# Fitting a helical minibinder to an ArsR/SmtB transcription factor

A glutamine on a beta strand, flanked by a histidine and a leucine, offers hydrogen bonds at the center of this site. The target is a metalloregulator of the ArsR/SmtB transcription factor family, and the binder is a 69-residue helical miniprotein.

Target sequence: MKTTTQVQGSTAVVSASASAPAPGPATAVEQPHNEPGSESGSTRDAVIRCLLERPASAATIAVRLGISAAGVRRHLEVLADEHAVVGREIPVAGPRGRGRPAKEYRLTDIGRSRLPHAYDTLAADAIAYLAEVGGDEAVTAFARRRAEELVRTRRAELDATPDQAGRVAILRDALTDAGFSASVADVNGGSQLCQHHCPVAHVAVEYPQLCQAELEVFAEVVGSHAQRLATIARGDSFCTTFVPGAAGSGTLHTQAVSDKATETGRITS

Starting binder: SPEEREKRRLLRQILEVLKEMAKDPDFQEMMRRFGFSSAESVVEDIKDATVDELRGFLAYYEDMAKEFQ

Backbone model:
Amino acid sequence: MKTTTQVQGSTAVVSASASAPAPGPATAVEQPHNEPGSESGSTRDAVIRCLLERPASAATIAVRLGISAAGVRRHLEVLADEHAVVGREIPVAGPRGRGRPAKEYRLTDIGRSRLPHAYDTLAADAIAYLAEVGGDEAVTAFARRRAEELVRTRRAELDATPDQAGRVAILRDALTDAGFSASVADVNGGSQLCQHHCPVAHVAVEYPQLCQAELEVFAEVVGSHAQRLATIARGDSFCTTFVPGAAGSGTLHTQAVSDKATETGRITS
Amino acid sequence: SPEEREKRRLLRQILEVLKEMAKDPDFQEMMRRFGFSSAESVVEDIKDATVDELRGFLAYYEDMAKEFQ
């Protein structure tokens, strides 16, 4: 079983002028044509890294990376459609005389946000330091405080909603506001709250107190015991939390069936 | 009390459903991955739940058990 877990970070990026750095092109040409640059995501990242240094044309990038200019233009066109780069036409002077203007590309802020970030590492280091100065209790307290923050802006809505199914729906919305992409399904015996993305997954792998504190707050918010059987941090495709429903899903949870099982004492042995 | 008797009955039923599922290696891996050491630990986690909550858990696990038959 494989889970696609994503936690996005930002890397601080220094803007650079348009000048290409490589006056010794023969050596640079020899190096870049290796297999790591041939994967689609890897090549896209390499194009972005070239533009971090300075604005550049597709031809300049192609020389730097040792790939075809047509391939580079294809990546640049996709990045431009995604608003990650912008192109500016530059007059082409030269013996060819007719040509269409060359384009020079630069990264936008959106494009810079595509680069690896160290926010996960910074957060993990901060929690590690918190553990050093305050012990496990400090980490647990932080995890609890963070989990309470997930629902704080909807606390008034929760207070105004006495039914459990309504509280579960508000919790879903609070989690989605916080980046978890949550959904609720009716299942036998209650509701299943799913979190299809975890914006802190890489930190939660190292600090499962984050996930445990979430569960504690969820149970308090919905007014019921709840049980979690899967988390993205543990390698599942999404997080699952079962919330038993006395009223919300009670049609499938009939007392008659349970009473018969109780009276016979047989159903499970 | 009748309520306490019913809770004990439901917890035993839930435990029996979980023990049956725990015979399946896929369910064992699911429990282990989440951090439950045993069917008993799953039940211990909900031992203080109300009767209505325990009926919900029983129905949920009974339905899940169909996936491990």
């Amino acid at each position: 079983m494989k889970t696609t877990t994503q936690v996005q970070g930002s890397t601080a990026v220094v803007s650079a002028s348009a000048s290409a750095p490589a006056p010794g092109p023969a050596t640079a040409v020899e190096q870049p044509h290796n297999e790591p640059g041939s994967e689609s995501g890897s090549t896209r990242d390499a194009v972005i890294r070239c533009l971090l240094e300075r604005p550049a044309s597709a031809a300049t990038i192609a020389v730097r990376l040792g790939i075809s200019a047509a391939g580079v233009r294809r990546h640049l066109e996709v990045l431009a459609d995604e608003h990650a780069v912008v192109g500016r036409e530059i007059p082409v002077a030269g013996p060819r005389g007719r040509g269409r203007p060359a384009k020079e590309y630069r990264l936008t802020d959106i494009g810079r946000s595509r680069l690896p970030h160290a926010y996960d590492t910074l957060a993990a280091d901060a929690i590690a330091y918190l553990a050093e100065v305050g012990g496990d209790e400090a980490v647990t307290a932080f995890a609890r405080r963070r989990a309470e923050e997930l629902v704080r802006t909807r606390r008034a809505e929760l207070d105004a909603t006495p039914d459990q199914a309504g509280r579960v729906a508000i919790l879903r919305d609070a989690l989605t506001d916080a980046g978890f992409s949550a959904s609720v399904a009716d299942v036998n015996g209650g509701s299943q709250l799913c979190q299809h993305h975890c914006p802190v997954a890489h930190v939660a792998v190292e600090y499962p107190q984050l996930c445990q504190a979430e569960l504690e707050v969820f149970a308090e918010v919905v007014g019921s015991h709840a049980q979690r059987l899967a988390t993205i941090a543990r390698g599942d495709s999404f997080c699952t939390t079962f919330v038993p429903g006395a009223a919300g899903s009670g049609t499938l949870h009939t007392q008659a069936v349970s009473d018969k099982a109780t009276e016979t004492g047989r159903i499970t042995s | 009390s009748p309520e306490e008797r019913e809770k004990r009955r439901l917890l035993r039923q839930i435990l029996e459903v979980l023990k049956e599922m725990a015979k399946d290696p896929d369910f064992q891996e699911m429990m282990r991955r989440f951090g439950f050491s045993s069917a008993e630990s799953v039940v211990e986690d909900i031992k203080d739940a109300t009767v209505d909550e325990l009926r919900g858990f029983l129905a949920y696990y009974e339905d899940m058990a169909k996936e491990f038959q």

That glutamine is the target's Gln227, lying between His225 and Leu229. The binder meets it with helices 3 and 4, while helix 2 reaches toward the target's Arg234. All structures and binding effects here come from computation, not measurement. Each mutant is built from the best design so far and compared with it.

## 1. Glu16Ser, Phe57Tyr and Tyr60Asp

Glu16Ser, Phe57Tyr and Tyr60Asp render the binder far less potent in prediction. No reliable bound structure emerges. In the starting binder, Glu16 makes no lasting contact, Phe57 lies against the target's His225 through Gln227, Phe242 and Pro244, and Tyr60 covers Val187 and Phe242 while hydrogen-bonding to Gln192. A short, charged aspartate seems ill suited to Tyr60's nonpolar patch, although the edits cannot be separated.

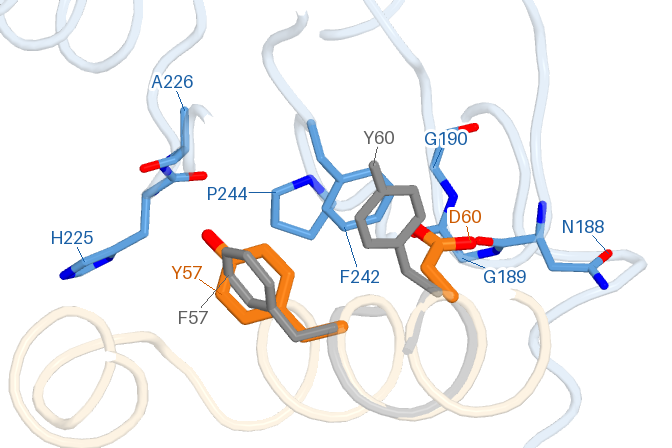
Phe57Tyr and Tyr60Asp are laid onto the earlier pose, with old side chains gray, new ones orange, and target residues including His225, Phe242 and Pro244 blue. Each close-up shows one of several predicted models, with close polar atoms joined by dashes; some don't hold up in repeat predictions, and the text doesn't count them.

## 2. Tyr61Trp

For the Tyr61Trp mutant, the modelled interface binds much worse. Tryptophan still rests on the target's Leu229 but loses tyrosine's hydrogen bond to Gln227. The binder shifts, bringing Tyr60 onto Leu229 and pulling Phe36 and Met64 off it. This helix 4 position apparently needs the hydroxyl more than a larger ring.

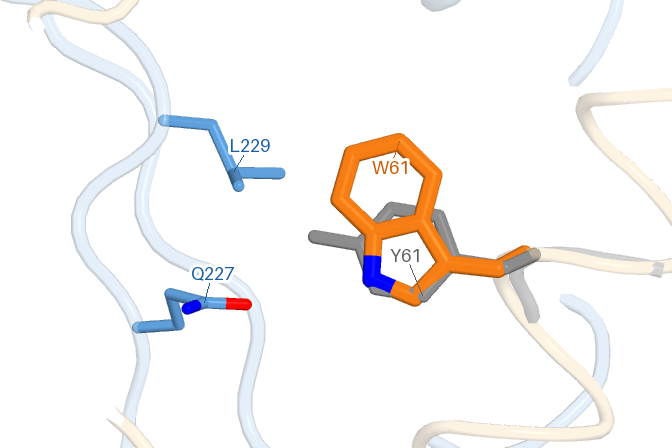
Tyr61Trp is shown in the new pose beside the target's Gln227 and Leu229.

## 3. Arg33Ala, Val42His and Arg55Gln

With Arg33Ala, Val42His and Arg55Gln, predicted engagement with the target fades. Alanine in helix 2 gives up Arg33's salt bridge to the target's Asp236 and its backbone hydrogen bond to Arg234. In the shifted pose, binder positions 42 and 45 both lose hydrogen bonds to Gln227, while position 55 stays out of contact. Either set of polar losses could explain the decline.

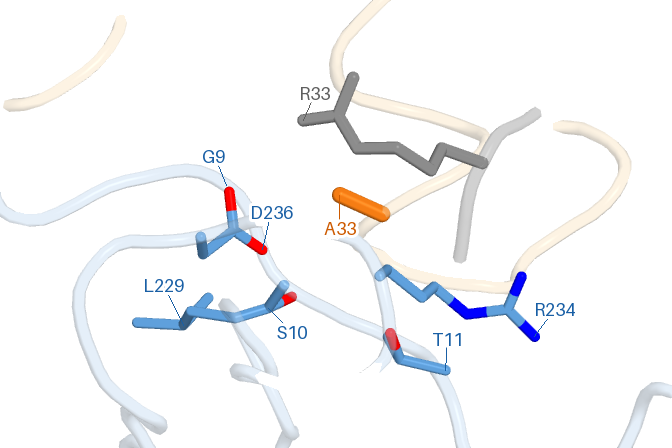
Arg33Ala is shown in the new pose near the target's Leu229, Arg234 and Asp236.

## 4. Ala49Leu, Arg55Leu and Phe57Trp

For Ala49Leu, Arg55Leu and Phe57Trp, the computed consequence is that binding worsens sharply. The model cannot place this mutant with confidence. Arg55 has no regular partner, but the binder's Ala49, in a loop, and Phe57 both rest on the target's His225. Enlarging both may overcrowd that spot.

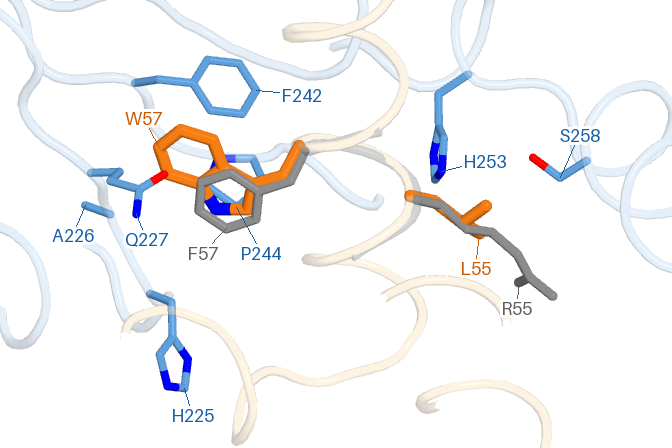
Phe57Trp and Arg55Leu are laid onto the earlier pose near the target's His225, Gln227, Phe242 and Pro244.

## 5. Arg9Leu, Asp48Glu and Tyr60Gln

For the Arg9Leu, Asp48Glu and Tyr60Gln mutant, predicted affinity falls steeply. Its placement is uncertain. The binder's Arg9 is not an interface residue and Asp48 only grazes the target's His225, so suspicion falls on Tyr60Gln. Glutamine can form hydrogen bonds but, like aspartate in mutant 1, has no ring to cover the target's Val187 and Phe242.

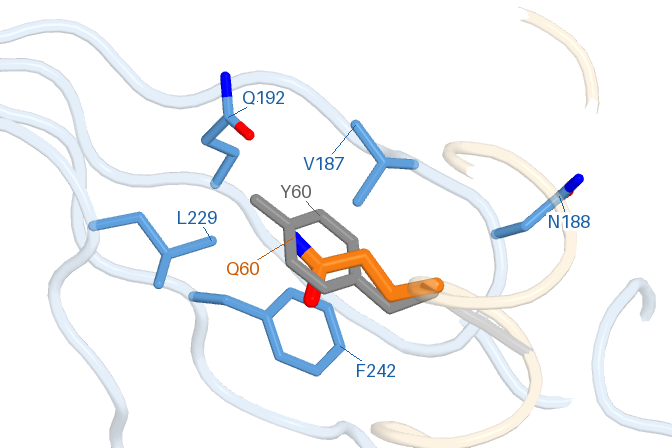
Tyr60Gln is laid onto the earlier pose beside the target's Val187, Gln192 and Phe242.

## 6. Gly35Asp, Ala49Gly and Glu53Ser

In the Gly35Asp, Ala49Gly and Glu53Ser mutant, the modelled interaction is weakened. Asp35 gains a salt bridge to the target's Arg234, but Gly49 loses touch with His225. Ser53, in helix 4, keeps only the contact with Pro244, giving up glutamate's hydrogen bonds to Ser224 and His225. The new charge pair seems insufficient to offset these losses and the accompanying shift.

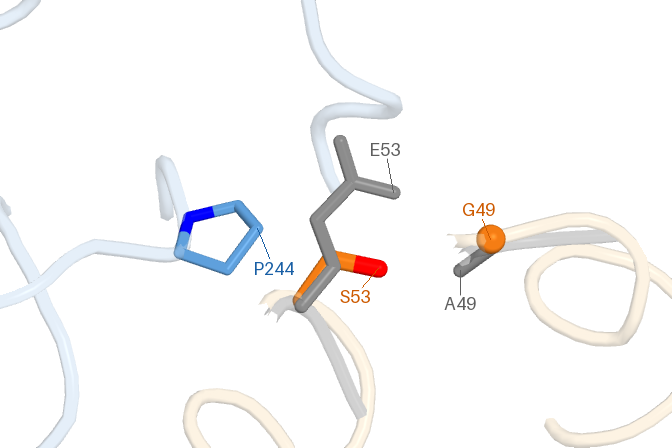
Glu53Ser and Ala49Gly are shown in the new pose with the target's Pro244.

## 7. Glu16Ala, Asp24Asn and Glu67Leu

Glu16Ala, Asp24Asn and Glu67Leu render the binder more potent in prediction. Binder positions 16 and 24 remain out of contact. Near the end of helix 4, Leu67 settles against the target's Leu252 and Thr254, where glutamate had no steady partner, and Tyr60 and Met64 also reach Leu252 as the pose adjusts. This nonpolar cluster plausibly helps, though no edit is tested alone. All three are carried forward.

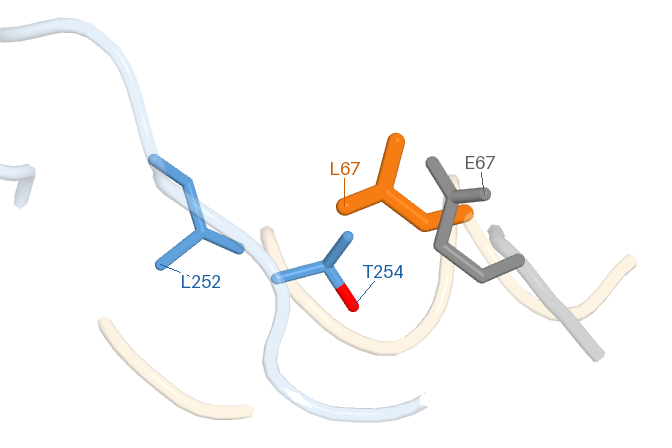
Glu67Leu is shown beside the target's Leu252 and Thr254.

## 8. Phe68Tyr

For the Phe68Tyr mutant, the interface is computed to bind worse. Phenylalanine, near the binder's C terminus, only brushes the target's Ala256, whereas tyrosine lies against Val257. Meanwhile the binder moves, separating Phe36 from the target's Leu229, Ile46 from Gln227 and Phe57 from Ala226. The cost may come from this movement rather than from the hydroxyl itself.

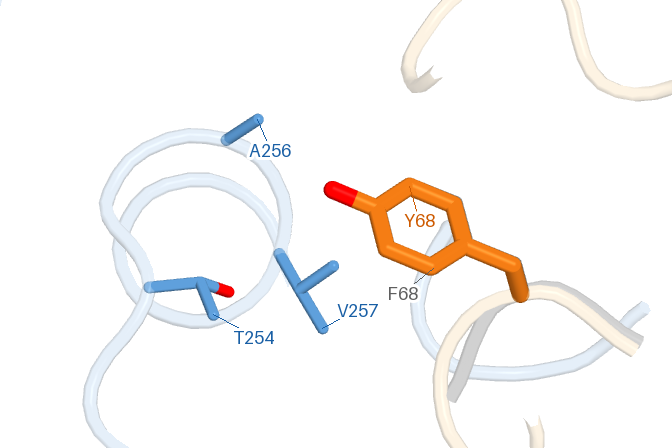
Phe68Tyr is shown near the target's Thr254, Ala256 and Val257.

## 9. Ala49Val, Glu53Lys and Tyr61Phe

With Ala49Val, Glu53Lys and Tyr61Phe, predicted engagement fades greatly. Val49 still touches the target's His225. Lys53 reverses the charge and abandons His225, hydrogen-bonding to Gln164, Ser224 and the Pro244 backbone. Phe61, lacking the hydroxyl, leaves both Gln227 and Leu229, and the binder's Val42 and Asp45 also lose their bonds to Gln227. The damage echoes mutants 2 and 6, but cannot be assigned to one edit.

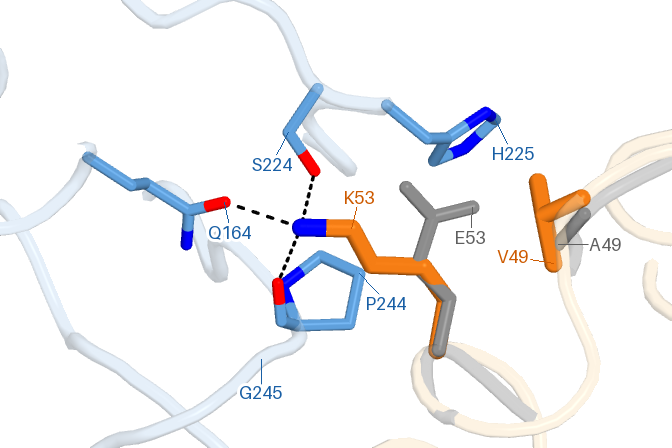
Glu53Lys and Ala49Val are shown in the new pose near the target's Gln164, Ser224, His225 and Pro244.

## 10. Phe34Trp

For Phe34Trp, the computed consequence is that binding improves. In helix 2, phenylalanine lies on the target's Arg228, Leu229 and Thr231; tryptophan covers Leu229 and Ala230, and its backbone hydrogen-bonds to Arg234. As the pose shifts, the binder's Tyr60 reaches Leu229, Phe36 leaves it, and Glu53 loses its bond to the His225 side chain. The broader ring probably suits this nonpolar stretch well enough to outweigh the losses. Trp34 is carried forward.

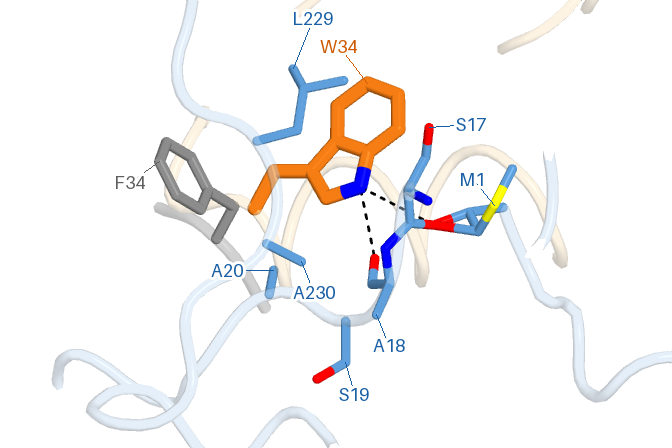
Phe34Trp is shown in the new pose beside the target's Leu229 and Ala230.

## 11. Met30Leu, Thr50Asn and Phe57Tyr

For the Met30Leu, Thr50Asn and Phe57Tyr mutant, predicted affinity rises. Neither Leu30 nor Asn50 holds a contact with the target. Tyr57 keeps phenylalanine's packing and adds hydrogen bonds to the target's His225 and the Gln227 backbone. Its hydroxyl is the likeliest contributor, though it is not isolated, and the result suggests that Phe57Tyr was not the main problem in mutant 1. All three edits are carried forward.

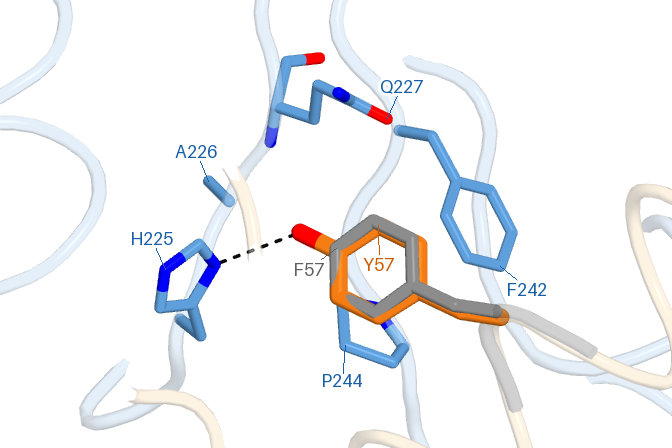
Phe57Tyr is shown among the target's His225, Ala226, Gln227, Phe242 and Pro244.

## 12. Trp34Tyr, Asp45Glu and Tyr57Ala

In the Trp34Tyr, Asp45Glu and Tyr57Ala mutant, the modelled interaction is severely weakened. No trustworthy pose is found. The edits shrink the ring on the target's Leu229 and Ala230, lengthen the helix 3 side chain that bonds to Gln227, and remove the ring between His225 and Phe242. Losing Tyr57 looks the most costly, but the others may contribute.

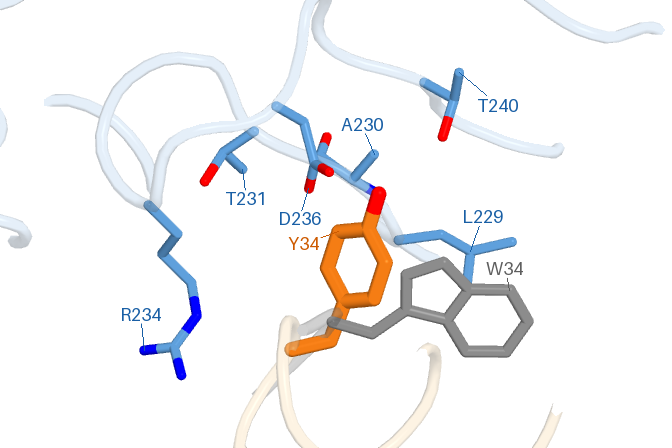
Trp34Tyr is laid onto the earlier pose near the target's Leu229, Ala230 and Arg234.

## 13. Glu53Ala, Ala59Met and Asp63Glu

Glu53Ala, Ala59Met and Asp63Glu render the binder less potent in prediction. Ala53 touches only the target's Pro244, releasing Ser224 and His225. Met59 fills in against Asn188 and Gly189, while Glu63 trades aspartate's hydrogen bond to the Leu252 backbone for one to Asn188. As in mutant 6, gains elsewhere seem not to make up for shortening Glu53.

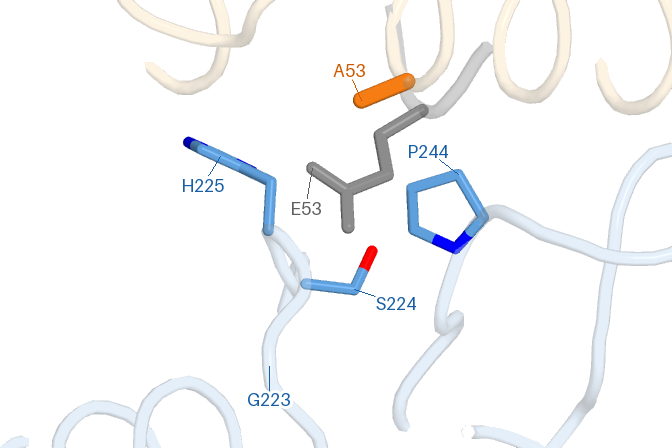
Glu53Ala is shown beside the target's Ser224, His225 and Pro244.

## 14. Phe68Tyr

For the Phe68Tyr mutant, now built on a later design, the modelled interface binds about the same. The pose moves, but neither ring makes a lasting target contact. The penalty in mutant 8 therefore appears to depend on context. The binder keeps Phe68.

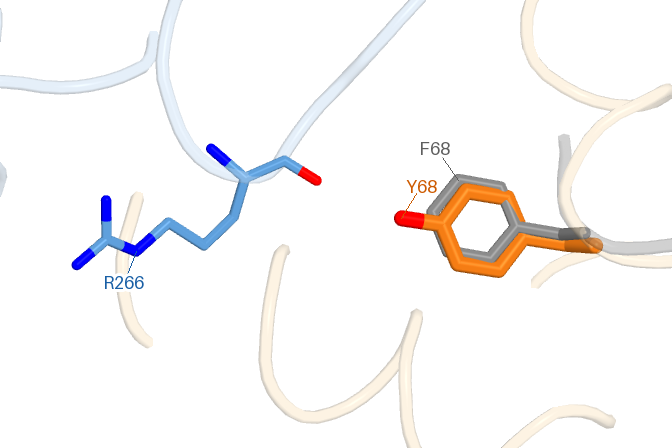
Phe68Tyr is shown with the target's Arg266.

## 15. Glu53Val

With Glu53Val, predicted engagement fades greatly. Valine still touches the target's His225 and Pro244, but loses Ser224 and the hydrogen bond to the His225 backbone. The binder's Val42 and Ile46 also release Gln227, and new contacts from Trp34 and Ala59 do not compensate. This single edit supports the inference that position 53 needs glutamate's reach and hydrogen-bonding carboxylate, which serine, alanine and lysine also lack in combination.

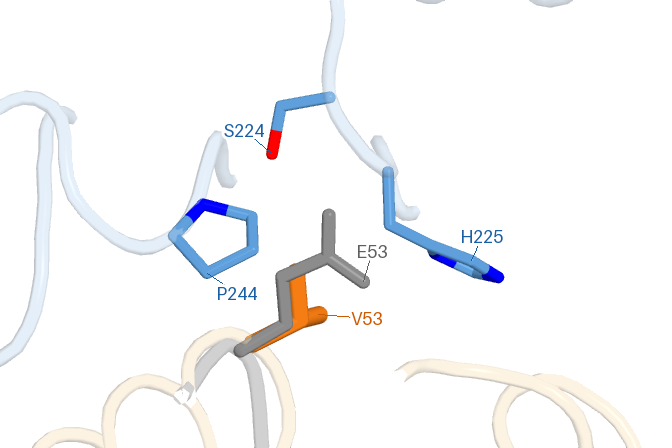
Glu53Val is shown in the new pose beside the target's Ser224, His225 and Pro244.

## What the target wants from a binder

The best design overall is mutant 11, which carries Glu16Ala, Asp24Asn, Met30Leu, Phe34Trp, Thr50Asn, Phe57Tyr and Glu67Leu. It is predicted to bind far better than the starting design, with a confidently modelled interface.

Final binder: SPEEREKRRLLRQILAVLKEMAKNPDFQELMRRWGFSSAESVVEDIKDANVDELRGYLAYYEDMAKLFQ

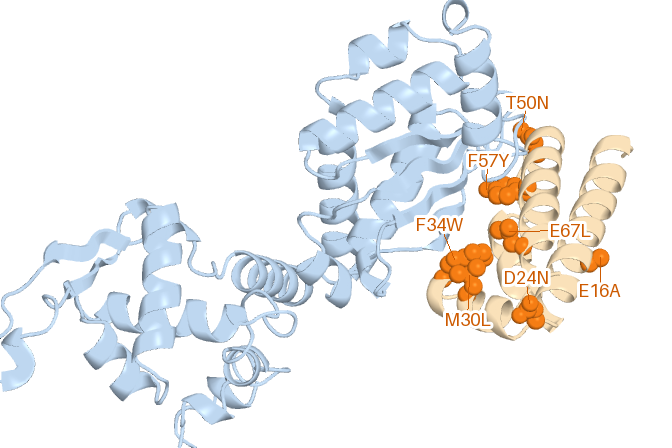
The final complex shows the target in pale blue and the binder in pale orange, with side chains that differ from the start as orange spheres.

The predictions favor rings that both pack and hydrogen-bond along helix 4. The binder's Tyr57 spans the target's His225, Gln227 and Phe242, while Tyr60 covers Val187, Leu229, Phe242 and Leu252 and bonds to Gln192. Tyr61 joins Asp45 and the Val42 backbone in holding Gln227. In helix 2, the large nonpolar Trp34 suits the target's Leu229 and Ala230.

Around these, the models favor Glu53 at the target's His225 backbone, a small Ala49 beside that histidine, Arg33 paired with Asp236, and Asp63 at the Leu252 backbone. Leu67 is less certain, since its contacts are not among those that persist in the final complex.

The predictions argue against replacing Glu53, removing the rings at binder positions 57 and 60, or giving up the Tyr61 hydroxyl. Several of these preferences rest on combined edits, but new peripheral contacts repeatedly fail to repay lost ones at the target's His225 and Gln227.